User: The target is a putative bacterial transcriptional regulator with C-terminal CBS domains, possibly just one domain of it.

Target sequence: MSIAFEKLKARLLANPKVKAEYDALAPEFEIAAELLRARLRAGLSQAELAARMGTSQSTIARLENGQTLPSTKTLLRFAEATGSKMHVRLSAA

Starting nanobody, numbered sequentially along the chain: DVQLQASGGGSVQAGGSLRLSCVASQNVFSKNAAGWYRQVPGSQRERVALIYGEDTDYAGSVEGRFTISRDNAKNSIYLQMNNLKPEDSAVYYCRAIGDRSYWGQGTQVTVSS

In silico complex, binder last:
Amino acid sequence: MSIAFEKLKARLLANPKVKAEYDALAPEFEIAAELLRARLRAGLSQAELAARMGTSQSTIARLENGQTLPSTKTLLRFAEATGSKMHVRLSAA
Amino acid sequence: DVQLQASGGGSVQAGGSLRLSCVASQNVFSKNAAGWYRQVPGSQRERVALIYGEDTDYAGSVEGRFTISRDNAKNSIYLQMNNLKPEDSAVYYCRAIGDRSYWGQGTQVTVSS
């Protein structure tokens, strides 16, 4: 993930109004923000999380910047590795 | 590469206060998690405080007494330590948590009775 994109993401998530607009853009970015938050809350580097999941640091980076839409299996493994619970909700538009 | 330098340790009597600082050679705190850890000789390094986004998390033994904060303009995090106890005596390390972990060298805190 580029430094410029990471700075933009941090600014977006720090401002509640901008975060709301970010979340409405695409499901993969909404998921990526939740995955990033889960890893940071667990106090894990991308490399440490990757080791727990049996994958590469670059795979974690792609998931966290919205480049890859994760499978349900990947979400469950991510949740387990970060001590998080996965809840899925499909709400009416 | 990325270097973290912790400072602000020293000796203080129980009930006193200290403020630890950690400066990074690069901007590694603004987009990542960061934390303070401590280690007593012969023990494992333990997490004391974590900051990520607008959220913080503290070890139970320091909650209400210690406050972690971040100043992105100065590439720094801080640990304000109030009402210090002898049990808080340790070497304190800062950590940046991004693609990998980056650790500071440590600063000694000694709290006398």

Advisor: All structures and binding outcomes here are computed, not measured.

User: What does Y52W do to the nanobody's CDR2, where the tyrosine rests against the target's L40 and R41?

Advisor: The variant ranks worse, so the starting sequence remains the working design. It has no reliable placement on the target. Tryptophan is still aromatic, but its larger ring may be hard to accommodate in this design.

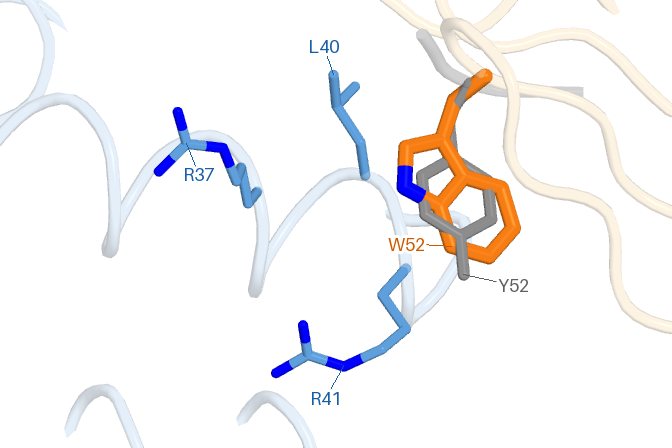
Y52W near the target's R37, L40 and R41, with the old side chain gray, the new one orange and target residues blue. Throughout, dashed lines are the polar contacts of just the one model drawn; the text counts only contacts that most of the models share.

User: L50, also in CDR2, lies against the target's R41 and G43. What about L50I?

Advisor: Predicted affinity falls sharply, and the binding position becomes uncertain. Isoleucine matches leucine in size but branches closer to the backbone, which suggests that shape matters here.

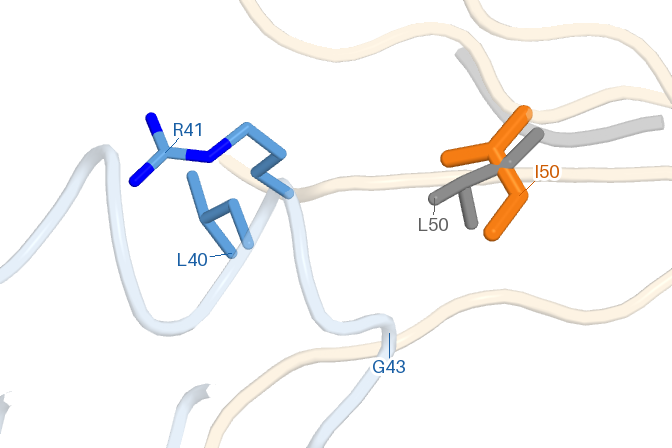
L50I with the target's L40, R41 and G43.

User: In CDR3, D99 forms backbone-to-backbone hydrogen bonds with the target's Q46 and A47. How does D99E fare?

Advisor: It is predicted to weaken binding, and no convincing complex emerges. The charge is unchanged, so aspartate's shorter side chain may help position the loop for those bonds.

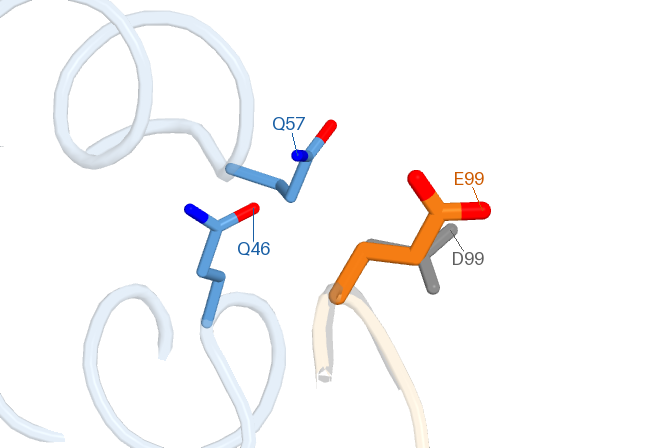
D99E beside the target's Q46 and Q57.

User: And L50W+G98L? L50 contacts the target's R41 and G43, while the backbone of G98, in CDR3, hydrogen-bonds to the target's R39 and the backbone of Q46.

Advisor: The pair ranks far worse, with no dependable docking. Both edits add bulk and could crowd the interface, but their effects can't be separated.

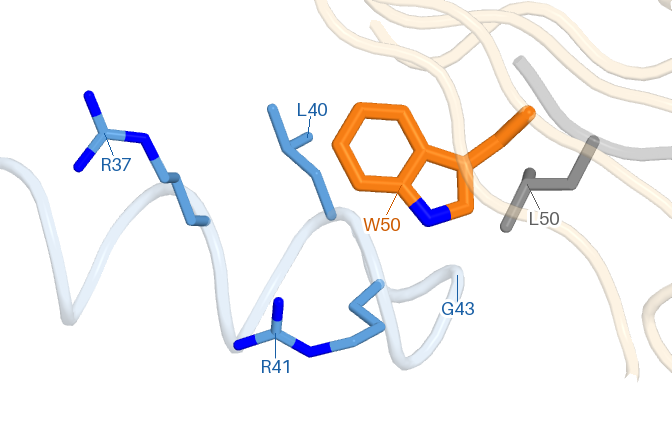
The L50W edit among the target's R37, L40, R41 and G43.

User: N27 in CDR1 has no lasting contact with the target. What happens with N27L?

Advisor: The ranking is essentially unchanged, and the working design keeps N27. Leucine makes no consistent contact either, so the added hydrophobic surface probably has nothing to settle against.

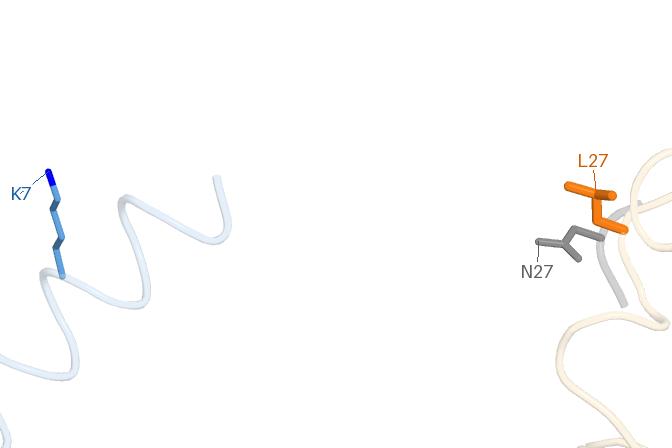
N27L with the target's K7.

User: What if L50P replaces the leucine lying against the target's R41 and G43?

Advisor: The predicted effect is strongly negative, and the model can't place the nanobody with confidence. Proline lacks leucine's reach and a backbone NH, so it could disturb both the packing and the local strand.

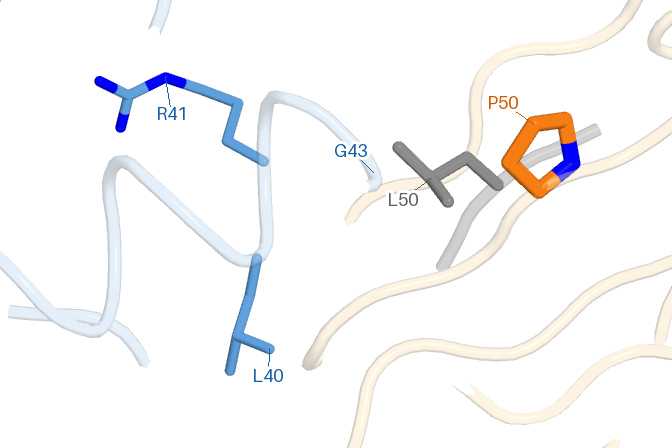
L50P alongside the target's L40, R41 and G43.

User: How about L50N, at that same contact with the target's R41 and G43?

Advisor: This variant ranks much worse and has no trustworthy pose. Asparagine branches where leucine does, but its polar amide is probably a poor partner for the target's glycine and the hydrocarbon stretch of its arginine.

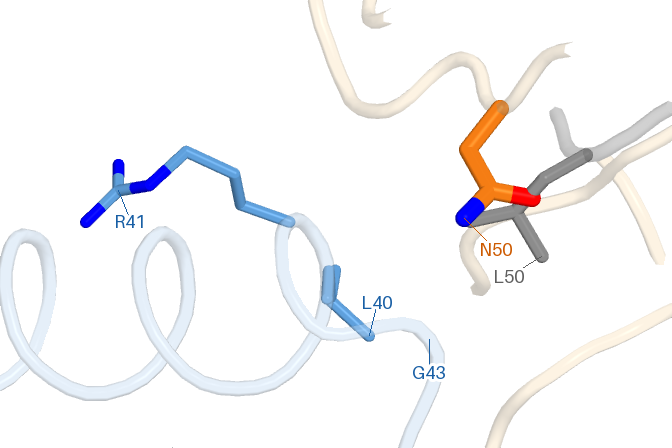
L50N and the target's L40, R41 and G43.

User: D99K reverses the charge of the residue whose backbone pairs with the target's Q46 and A47. What follows?

Advisor: Predicted affinity drops steeply, leaving the complex poorly defined. Lysine could in principle make the same backbone bonds. Since glutamate also does worse, though less so, both length and charge may count.

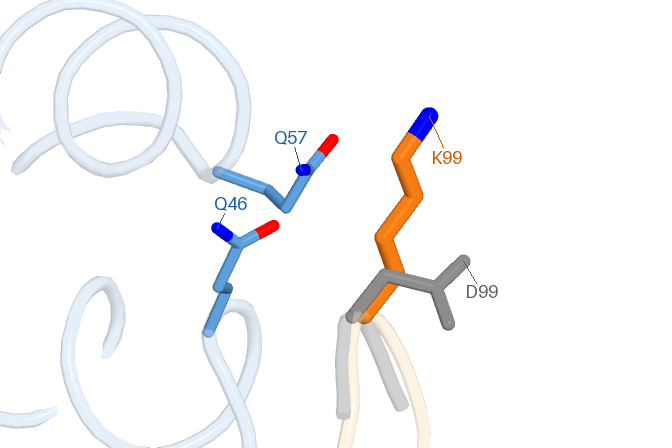
D99K near the target's Q46 and Q57.

User: What does G98D do, where the glycine's backbone bonds to the target's R39 and Q46?

Advisor: It ranks worse, and its placement is unclear. An acid near R39 might look attractive, but glycine probably allows a close approach or a backbone bend that a side chain hinders.

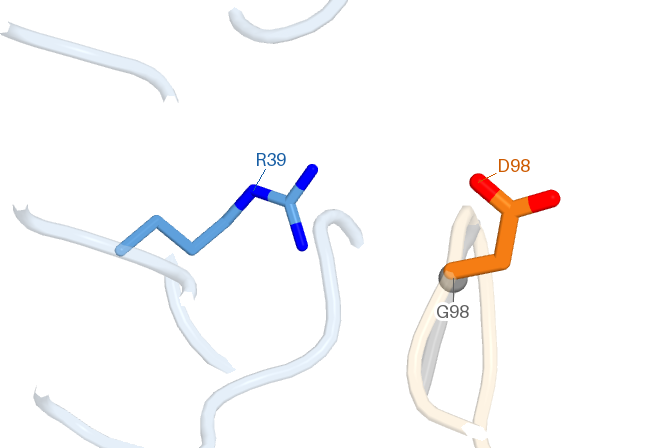
G98D next to the target's R39.

User: And D99H, at the backbone pairing with the target's Q46 and A47?

Advisor: Binding is predicted to weaken greatly, with no clear docking arrangement. Histidine is bulkier and not acidic, which fits the idea that this loop prefers a short, negative side chain.

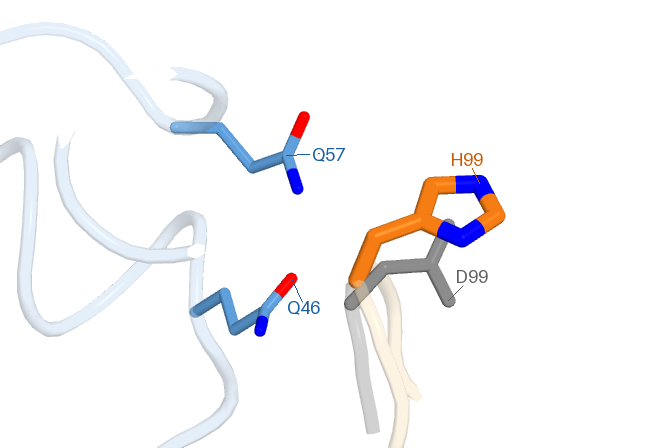
D99H with the target's Q46 and Q57.

User: S101 in CDR3 hydrogen-bonds to the target's E48. How does S101N compare?

Advisor: It ranks far below the working design and yields no reliable complex. Asparagine can donate hydrogen bonds too, but its larger amide may not fit where serine's hydroxyl meets the glutamate.

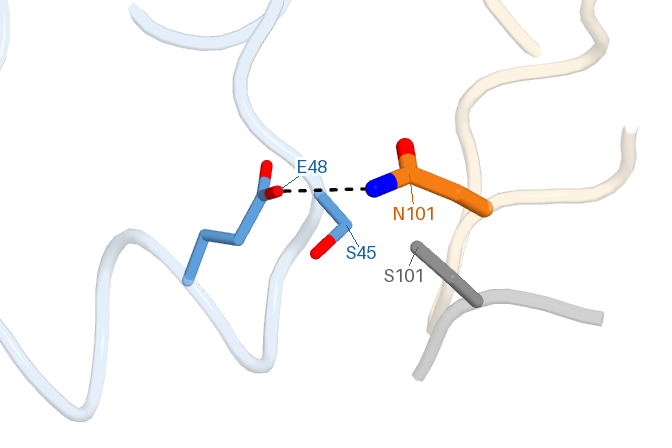
S101N beside the target's S45 and E48.

User: What about L50S, putting a small polar residue where leucine meets the target's R41 and G43?

Advisor: Predicted affinity falls a long way, and the pose is uncertain. Serine probably leaves a gap. Taken together, the edits here suggest a need for both leucine's shape and its nonpolar surface.

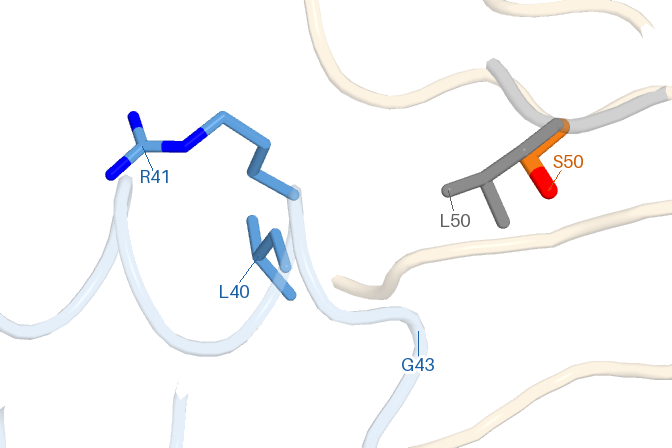
L50S laid onto the earlier design's pose, with the target's L40, R41 and G43.

User: S30 in CDR1 makes no regular contact with the target. What is the effect of S30M?

Advisor: The predicted effect is positive, and M30 enters the working design. Methionine doesn't consistently touch the target either, so the contacts don't explain the gain.

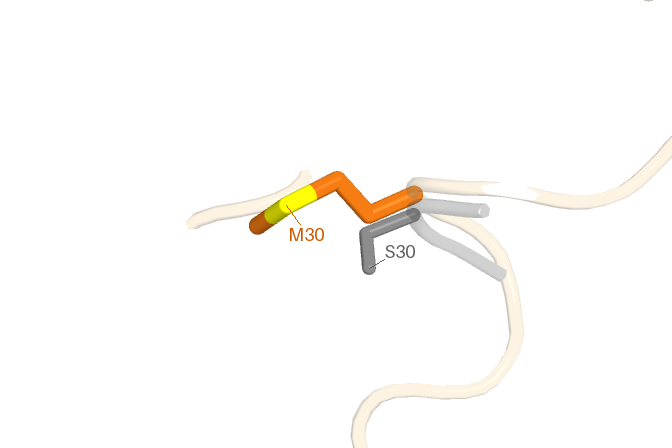
S30M, with no target residue close enough to be drawn.

User: G53 in CDR2 has no persistent target contact. How does G53F fare?

Advisor: It is predicted to strengthen binding, so F53 joins M30 in the working design. The ring lies against the target's L36, R37 and L40, along one helix. It probably covers a hydrophobic patch, formed by the two leucines and the arginine's stem, that glycine cannot reach.

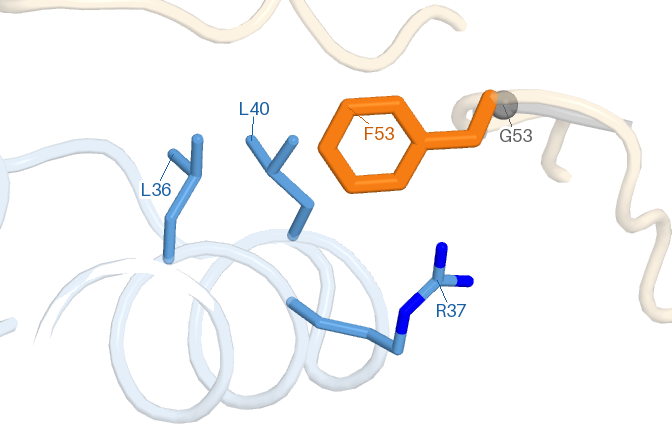
G53F with the target's L36, R37 and L40.

User: R95 in CDR3 forms a salt bridge with the target's E48 and a hydrogen bond to the backbone of its G43. What does R95N do?

Advisor: The variant ranks far worse than the working design, without a credible placement. Asparagine is neutral, so it can't form the salt bridge, and it is probably too short to span both partners.

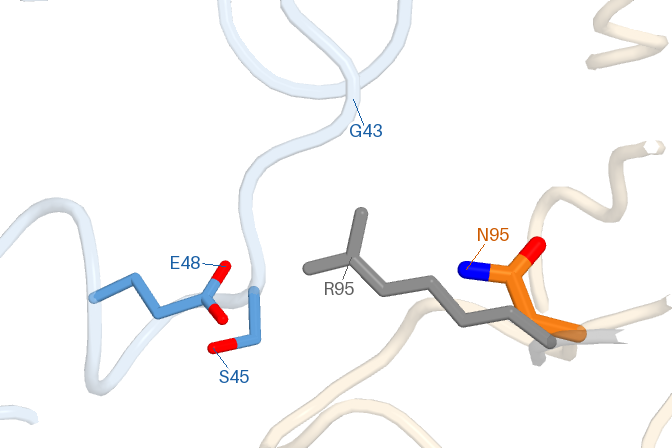
R95N near the target's G43, S45 and E48.

User: And R95H, at the same link to the target's G43 and E48?

Advisor: The predicted loss of affinity is large, and the docking is doubtful. Histidine is shorter than arginine and mostly uncharged at neutral pH, so this site appears to need reach and a dependable positive charge.

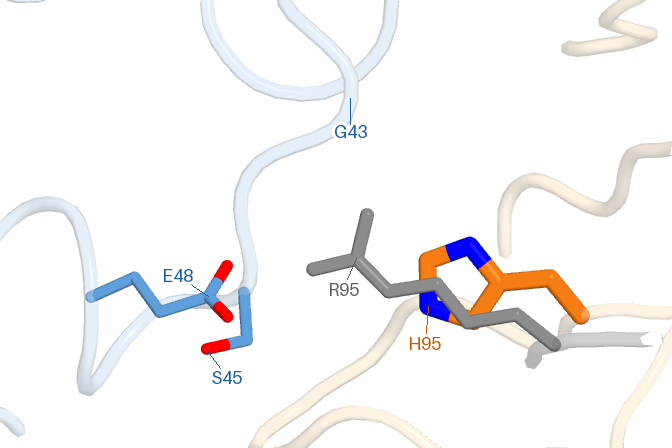
R95H and the target's G43, S45 and E48.

User: How does Y52W+R100Y compare? Y52 rests on the target's L40 and R41, and R100 in CDR3 only grazes the target's S45.

Advisor: The pair ranks better, and both edits pass into the working design. W52 keeps the contacts with L40 and R41, while Y100 settles against the target's A47, plausibly adding nonpolar contact.

Y52W alone ranks worse in the starting design, so it is tempting to credit R100Y. But M30 and F53 are now present and could change how tryptophan fits, and no variant tests R100Y alone.

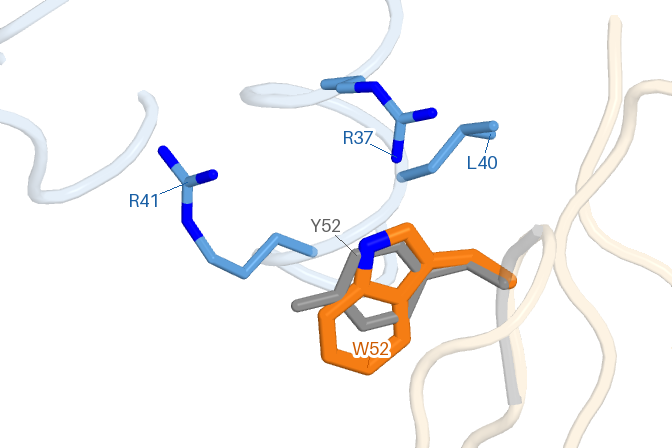
The Y52W edit with the target's R37, L40 and R41.

User: What about W52H+D99S? W52 contacts the target's L40 and R41, and D99 pairs with the backbone of the target's Q46 and A47.

Advisor: The predicted effect is heavily negative, and no well-defined complex forms in the model. Histidine offers less packing surface and serine removes the acid, so either edit or both could be responsible.

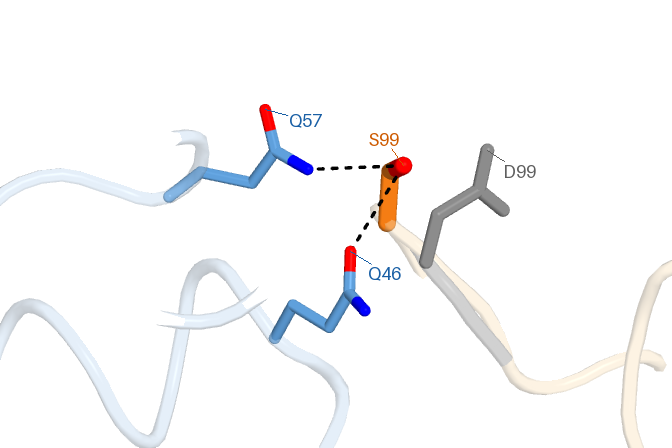
The D99S edit beside the target's Q46 and Q57.

User: Which design is best overall?

Advisor: The one carrying S30M+G53F+Y52W+R100Y. It ranks far better than the start, and its predicted interface is moderately confident. Two unedited nanobody residues also make new contacts: framework R47 hydrogen-bonds to the backbone of the target's A42, and D55 in CDR2 forms a salt bridge with the target's R37.

Final sequence: DVQLQASGGGSVQAGGSLRLSCVASQNVFMKNAAGWYRQVPGSQRERVALIWFEDTDYAGSVEGRFTISRDNAKNSIYLQMNNLKPEDSAVYYCRAIGDYSYWGQGTQVTVSS

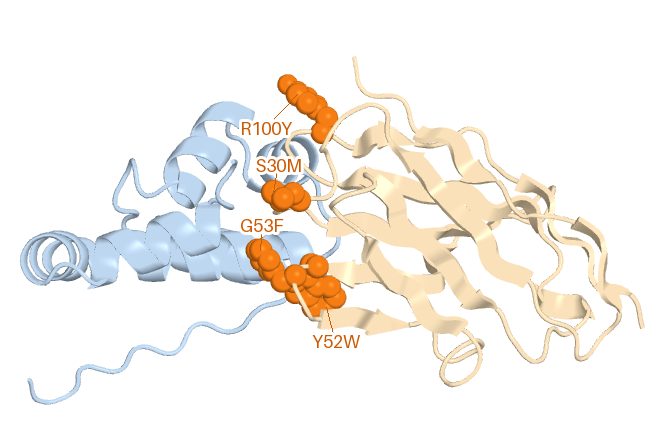
The whole final complex, with the target pale blue, the nanobody pale orange and side chains that differ from the start as orange spheres.

User: What does this target want from a binder?

Advisor: The predictions favor hydrophobic cover for the target's helix from L36 to R41. On the nanobody, that means leucine at 50, a large aromatic at 52 and phenylalanine at 53, with A33 also touching the target's L40. Whether tyrosine or tryptophan suits 52 may depend on the other edits.

At the target's G43 to S45 loop and the start of the next helix, they favor a precise CDR3 fit. The nanobody's I97 lies along that loop, G98 and D99 supply backbone hydrogen bonds, and the long, positive R95 and small, polar S101 engage the target's E48. Y100 and M30 belong to the best design too, though the first is untested alone and the second's benefit is unexplained.

The predictions argue against reshaping L50 or making it polar, adding a side chain at G98, replacing D99 with longer or positive residues, shortening R95 and enlarging S101. Even conservative swaps can lower predicted affinity in this core, and the improved variants all involve positions that start with little or no target contact.